Designing a minibinder against N-(5'-phosphoribosyl)anthranilate isomerase from Piscirickettsia

Target sequence: MVQVKICGIKTMKDAKVAIAAGARYIGLNFEEKSPRYLTMQEAIDLSSLIIGENAIPVGVFTHHHAEQIADIVRACNLTVVQLHGERARLACDDLAIDLKRIYVVEFDQAGNIHVDADQEIDDCLKKLDKNRDYLLFDSILPGRGQETNINKKNSLININGFRYFIAGGLNINNIQDKICEYQPYGVDVASGVESVRGVKSQTLIKQFIYLAQFQGEPHVANT

Starting minibinder: MKSLAEEIEEFLSAFADLVIDVARRRPGFGPEDVMELFELAAQGDWESVAELLEELAREGKIIEEDVAEILYRTAQLAEEQRRRRR

Predicted structure:
Amino acid sequence: MVQVKICGIKTMKDAKVAIAAGARYIGLNFEEKSPRYLTMQEAIDLSSLIIGENAIPVGVFTHHHAEQIADIVRACNLTVVQLHGERARLACDDLAIDLKRIYVVEFDQAGNIHVDADQEIDDCLKKLDKNRDYLLFDSILPGRGQETNINKKNSLININGFRYFIAGGLNINNIQDKICEYQPYGVDVASGVESVRGVKSQTLIKQFIYLAQFQGEPHVANT
Amino acid sequence: MKSLAEEIEEFLSAFADLVIDVARRRPGFGPEDVMELFELAAQGDWESVAELLEELAREGKIIEEDVAEILYRTAQLAEEQRRRRR
Repeated sequence: MVQVKICGIKTMKDAKVAIAAGARYIGLNFEEKSPRYLTMQEAIDLSSLIIGENAIPVGVFTHHHAEQIADIVRACNLTVVQLHGERARLACDDLAIDLKRIYVVEFDQAGNIHVDADQEIDDCLKKLDKNRDYLLFDSILPGRGQETNINKKNSLININGFRYFIAGGLNINNIQDKICEYQPYGVDVASGVESVRGVKSQTLIKQFIYLAQFQGEPHVANT
Repeated sequence: MKSLAEEIEEFLSAFADLVIDVARRRPGFGPEDVMELFELAAQGDWESVAELLEELAREGKIIEEDVAEILYRTAQLAEEQRRRRR
């Protein structure tokens, strides 16, 4: 069964709906300029609720340094962090060894893996532990070449054995096809379940999770 | 103090619960039919929702008790929202 991460949750009501519908991971956004941003008190309260409901709060970081990440992890009782930006990825080696990393792999317009300034992708992945950590492939929808590039790059980089999420442009219209195509550990959605940017639709959350976790042959008859 | 848009969202969210609960019990009630019901409900086309539910029951994908449950509970939700309005 595919795991579902709902990212950018801001309210206890939306967190409860997502978890009850079947989401295992709830993303909490700490980028101040984001419409999905949480104050520290909001994040503490949400994280406590998510843990109490037997789900996993995920701290999402973009521009944070390792010390900032560690402070937030401690305050919110986080066990998982998502490194969604070059500065956050640079913190990877300085984070606590038992903290689980979701390492975001981005793609350029040509469908190639984006590598942070003057680094080799294999060197970046060596910072990770396949038994502790996850990859997240962001922007998988810029074209059909995305799937081919991931599979081709798998032979060029050692991503074998990593559990991974697919993300970027996922919604109720494409989720079953993308799960069939990529066979991921999980799926990550933010805007695809929002009525407007930063405002979740509980209806779309329920529909998305139902479709993502449907255990039948949903698309064989349509082809 | 809820807007009309918020009331519609709450209604459709509750309708989604009813339909998904039936779909989890009924293997023949799959994503294509489920999503068609959601699309019709989002359009406010409740006559077509009822017709599709009845057709699904005739096809053996759900049972008549499921149809009655969804339609009755949907009507109760609509009545409750109207009672709260001025």

All structures and binding effects described here are computed rather than measured, and they may be mistaken.

Trial 1 makes two changes to the starting binder, K2L in the opening loop and I8K in helix 1. Neither original residue keeps a steady contact with the target. Predicted binding is stronger, and this becomes the working design. L2 and K8 also stay clear of the target, so the contacts do not explain the gain. Any benefit is probably indirect and cannot be assigned to either change alone.

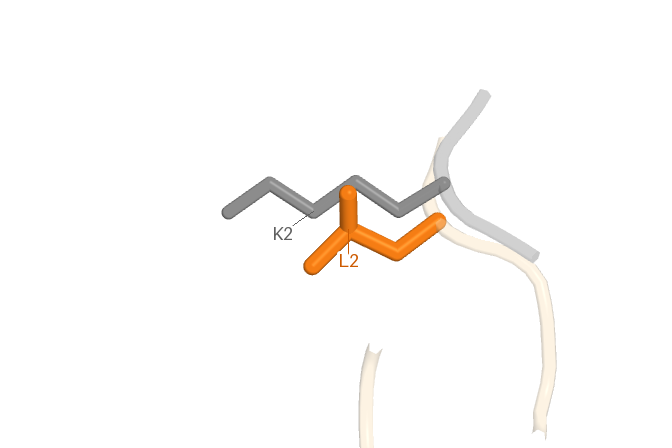
Close-up of K2L, with the old side chain gray and the new one orange; target residues, blue in these close-ups, are too distant to be drawn here. In every panel, a dashed line is a polar contact in that particular model; the discussion ignores those that don't recur across predictions.

Trial 2 tries L12I and R24A, both in helix 1. L12 only grazes the target's T203, while R24 hydrogen-bonds to the backbone of the target's A21. The pair ranks far worse and is dropped. I12 packs against T203, but A24 has no lasting contact. The lost hydrogen bond may be the cost, or it may be isoleucine, which branches at its beta carbon and suits a helix less well than leucine.

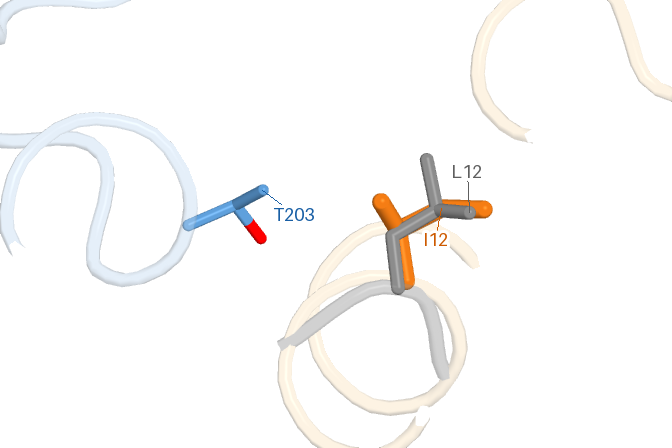
Close-up of L12I with the target's T203.

Trial 3 combines E9L and S13T in helix 1. E9 lies against the target's S201 and hydrogen-bonds to S201, T203 and the backbone of Q202 and T203. S13 hydrogen-bonds to the target's K206 and, through its own backbone, to both T203 and K206. Predicted binding is much weaker, and the working design stands. The binder has no reliable placement on the target, so new contacts cannot be read. Leucine's side chain cannot accept hydrogen bonds, a likely cause, though threonine's extra methyl group could also crowd the site.

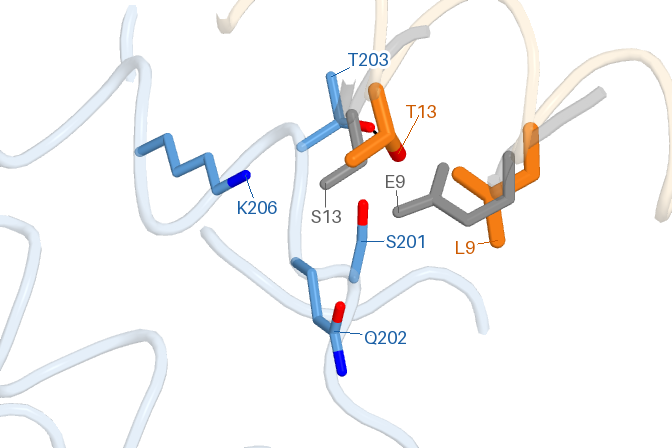
Close-up of E9L and S13T with the target's S201, Q202, T203 and K206.

Trial 4 makes the single change F38V in helix 2, where the phenylalanine ring rests on the target's Q207. It is predicted to impair binding and is not kept. V38 still packs against Q207, and the binder's S13 gains a contact with Q202. The smaller valine probably covers less of this patch than the ring does.

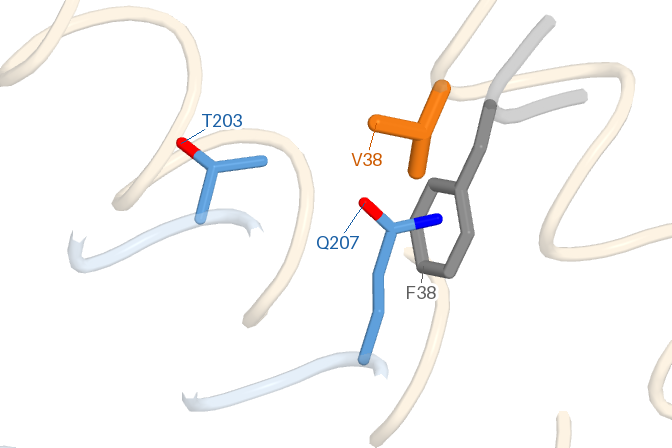
Close-up of F38V with the target's T203 and Q207.

Trial 5 pairs E9R with P31Q. E9 makes the hydrogen bonds around the target's S201 to T203, and P31, in helix 2, packs against the target's Q176 and F214. The variant ranks far worse and is set aside. No dependable bound arrangement emerges. Arginine puts a positive hydrogen-bond donor where an acceptor sat, and glutamine replaces a compact nonpolar ring with a flexible polar chain. Either could upset the fit.

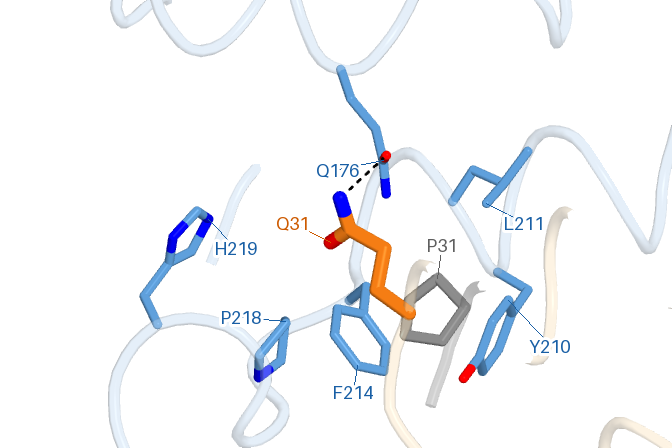
Close-up of P31Q with target residues including Q176, Y210, L211 and F214.

Trial 6 tests L12Q and I20L in helix 1. L12 brushes the target's T203, and I20 sits against the target's K206 and Y210. Predicted binding is about unchanged, so the working design stays. Q12 makes the same light contact and L20 keeps both partners, although the binder's A23 comes away from Y210. Unless the two effects cancel, position 12 seems to tolerate a polar residue and position 20 another hydrophobic side chain of equal size.

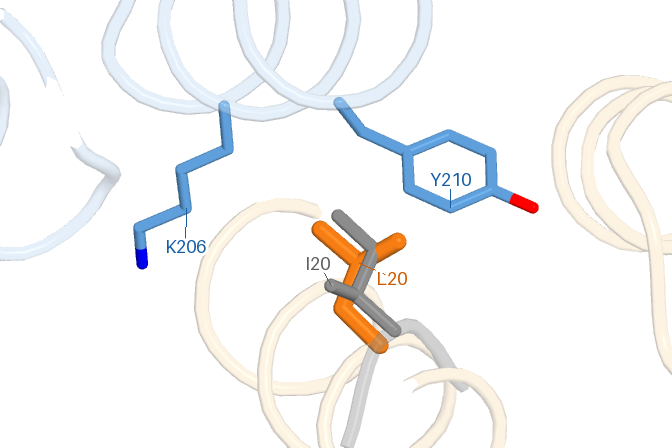
Close-up of I20L with the target's K206 and Y210.

Trial 7 brings D17S together with I20V, also in helix 1. D17 packs against the target's K206 and forms a salt bridge with it, while I20 spans K206 and Y210. The changes are predicted to impair binding greatly and are discarded. S17 offers K206 only a hydrogen bond, and the shorter V20 reaches only Y210. The binder's A16 now touches K206, but that apparently does not make up for the lysine losing both its charged partner and its packing against position 20.

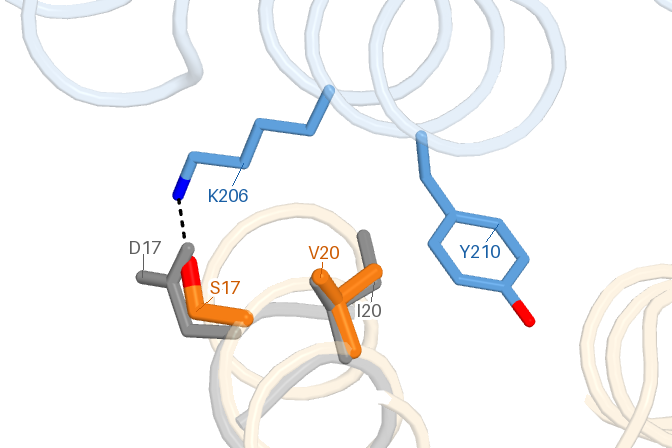
Close-up of I20V and D17S with the target's K206 and Y210.

Trial 8 changes one residue in helix 1, A23R. The alanine's methyl group lies against the target's Y210. This ranks far worse, and alanine stays. The binder's position on the target becomes uncertain. A long, charged arginine probably cannot be accommodated where the helix passes so close to the tyrosine ring.

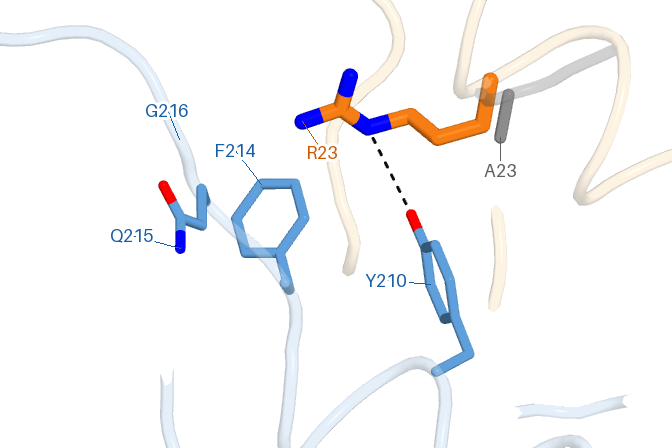
Close-up of A23R with the target's Y210, F214, Q215 and G216.

Trial 9 introduces E32P in helix 2, at a glutamate with no steady target contact. The change is predicted to improve binding and joins L2 and K8 in the working design. P32 has no steady contact either, so the reason is not apparent from its contacts. Proline is often well tolerated in the first turn of a helix, and here it may stiffen the backbone beside P31, which does touch the target.

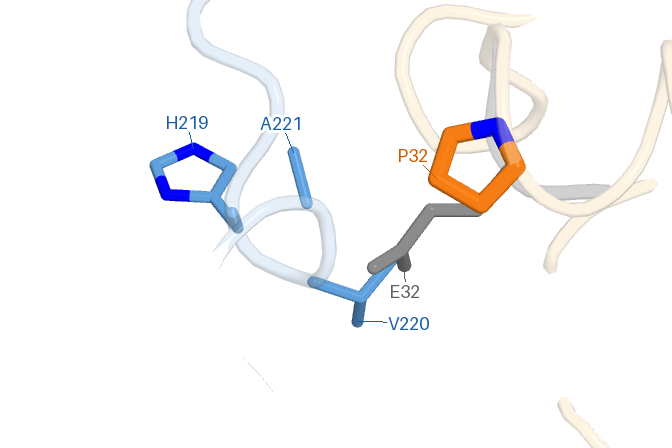
Close-up of E32P with the target's H219, V220 and A221.

Trial 10 makes L12I and A23G. L12 skims the target's T203, and A23 packs against the target's Y210. Predicted binding is much weaker, and neither change is carried forward. I12 again packs against T203, while G23 loses the tyrosine contact. Glycine removes the methyl group and tends to loosen a helix, so together with trial 8 this suggests that position 23 needs a small side chain. However, L12I has now appeared in two poorly ranked pairs and may share the blame.

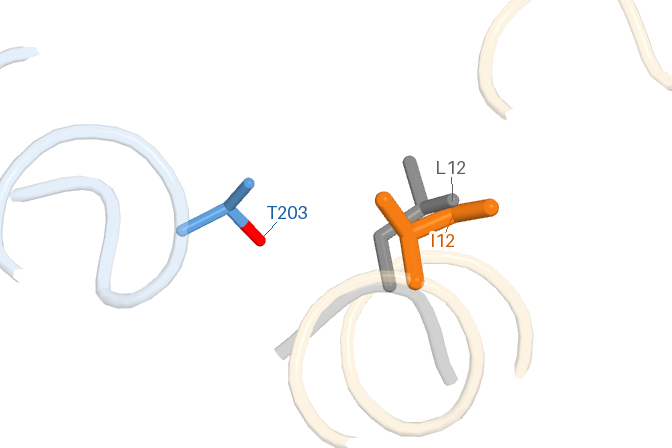
Close-up of L12I with the target's T203.

Trial 11 tries E9T with D17E. E9 holds the target's S201, Q202 and T203 through hydrogen bonds, and D17 both packs and pairs its charge with the target's K206. The result ranks far worse, leaving the working design as it is. T9 makes only slight contact with T203. E17 keeps the salt bridge but loses the packing, and the binder's P31 loses a contact it has with Y210 in the working design. Threonine is probably too short to replace glutamate, though the longer acid at position 17 may also contribute.

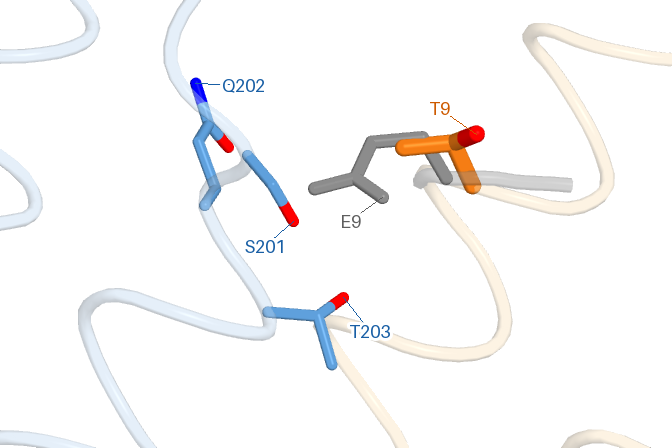
Close-up of E9T with the target's S201, Q202 and T203.

Trial 12 changes L56A in helix 3 and K61Q in a loop. Neither original residue is in regular contact with the target. The pair is predicted to impair binding and is left out. The replacements make no steady contacts, so the interface offers no explanation. Shortening the leucine could weaken the binder's own packing, but this is not separated from the loss of charge at position 61.

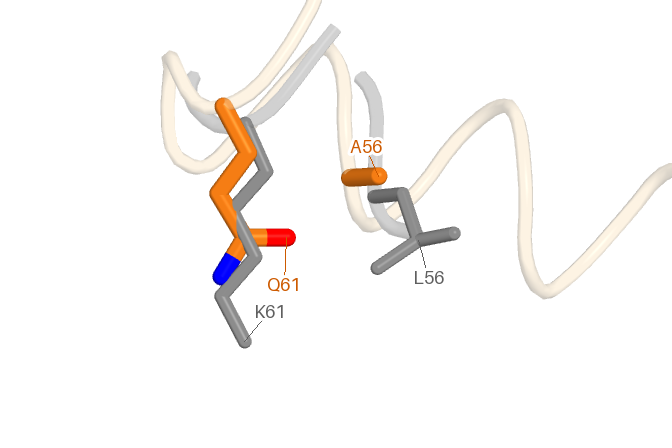
Close-up of K61Q and L56A, with no target residue near enough to be drawn.

Trial 13 combines L12V and F38H. L12 lightly touches the target's T203, and F38 packs against the target's Q207. Predicted binding is much weaker, and both changes are dropped. V12 still grazes T203, and H38 packs against Q207 and adds a hydrogen bond to it, while the binder's P31 loses Q176. The extra hydrogen bond does not rescue the pair. A smaller, more polar ring may suit this patch poorly, or valine, beta-branched like isoleucine, may disturb helix 1.

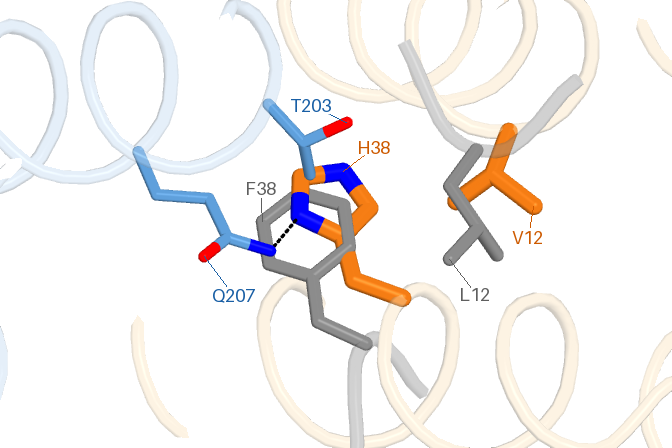
Close-up of F38H and L12V with the target's T203 and Q207.

Trial 14 tests E9L on its own, replacing the glutamate that hydrogen-bonds to the target's S201, T203 and nearby backbone. It ranks far worse, and glutamate is retained. L9 just brushes T203 and makes none of those bonds. This change alone is enough for a large predicted loss. With the arginine and threonine variants, it suggests that the target's hydroxyl and backbone NH groups need an acceptor with glutamate's reach.

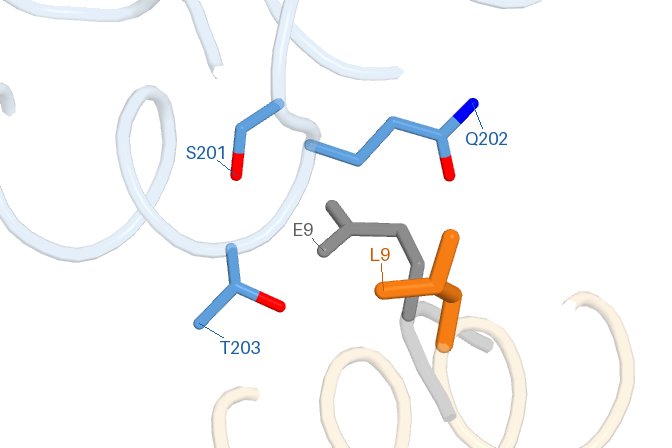
Close-up of E9L with the target's S201, Q202 and T203.

Trial 15 makes F38Y, adding a hydroxyl to the ring that packs against the target's Q207. The change is predicted to impair binding severely and is not adopted. Y38 packs against T203 instead of Q207. The hydroxyl may not fit in the original position, displacing the ring. Considered with valine and histidine, this points to a need for a large, wholly nonpolar side chain.

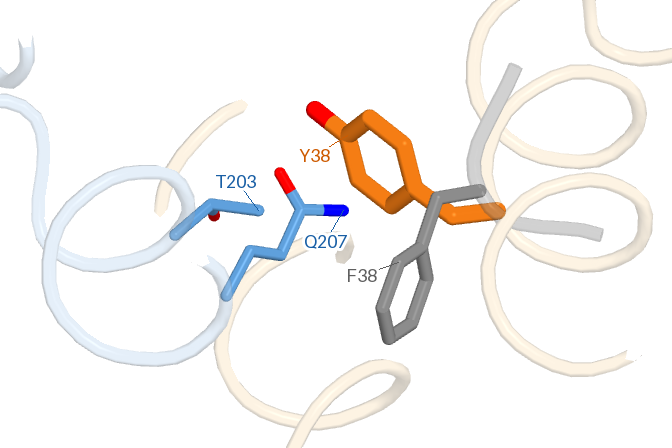
Close-up of F38Y with the target's T203 and Q207.

The best design overall is the one from trial 9, carrying K2L, I8K and E32P. It ranks better than the start and has a confidently predicted interface, although none of its changed residues steadily touches the target.

Final minibinder: MLSLAEEKEEFLSAFADLVIDVARRRPGFGPPDVMELFELAAQGDWESVAELLEELAREGKIIEEDVAEILYRTAQLAEEQRRRRR

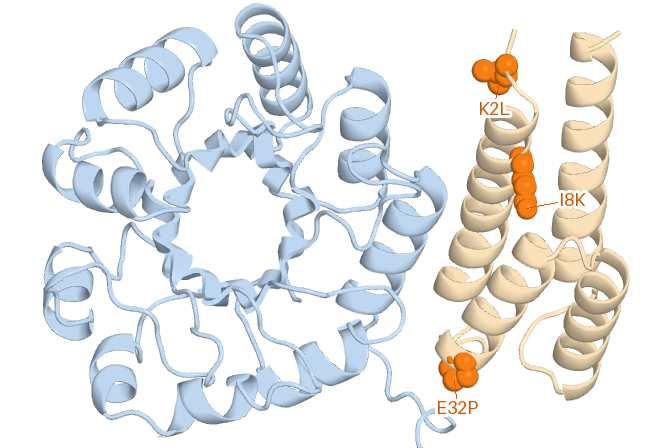
The whole final complex, with the target pale blue, the binder pale orange and the side chains that differ from the start as orange spheres.

Against this target, the predictions favor a binder that lays two helices over the stretch from S201 to F214. On binder helix 1, they favor glutamate at position 9 to hydrogen-bond with the target's S201 to T203, and small A23 against Y210. Around the target's K206, they favor S13 for hydrogen bonding, D17 for a salt bridge and isoleucine or leucine at position 20, though these positions were changed only in pairs. A16 also packs against that lysine.

On binder helix 2, the favored surface is nonpolar. F38 rests on the target's Q207, and P31 meets Q176, Y210, L211 and F214. V34 covers Y210 and M35 covers I172 and L211, but neither was varied. Proline at position 32 is predicted to help from outside the contact surface.

The predictions argue most directly against leucine at position 9, arginine at 23, and valine or tyrosine at 38. Paired changes also advise caution with other replacements for E9, beta-branched residues at 12, glycine at 23, and shrinking the side chains around the target's K206.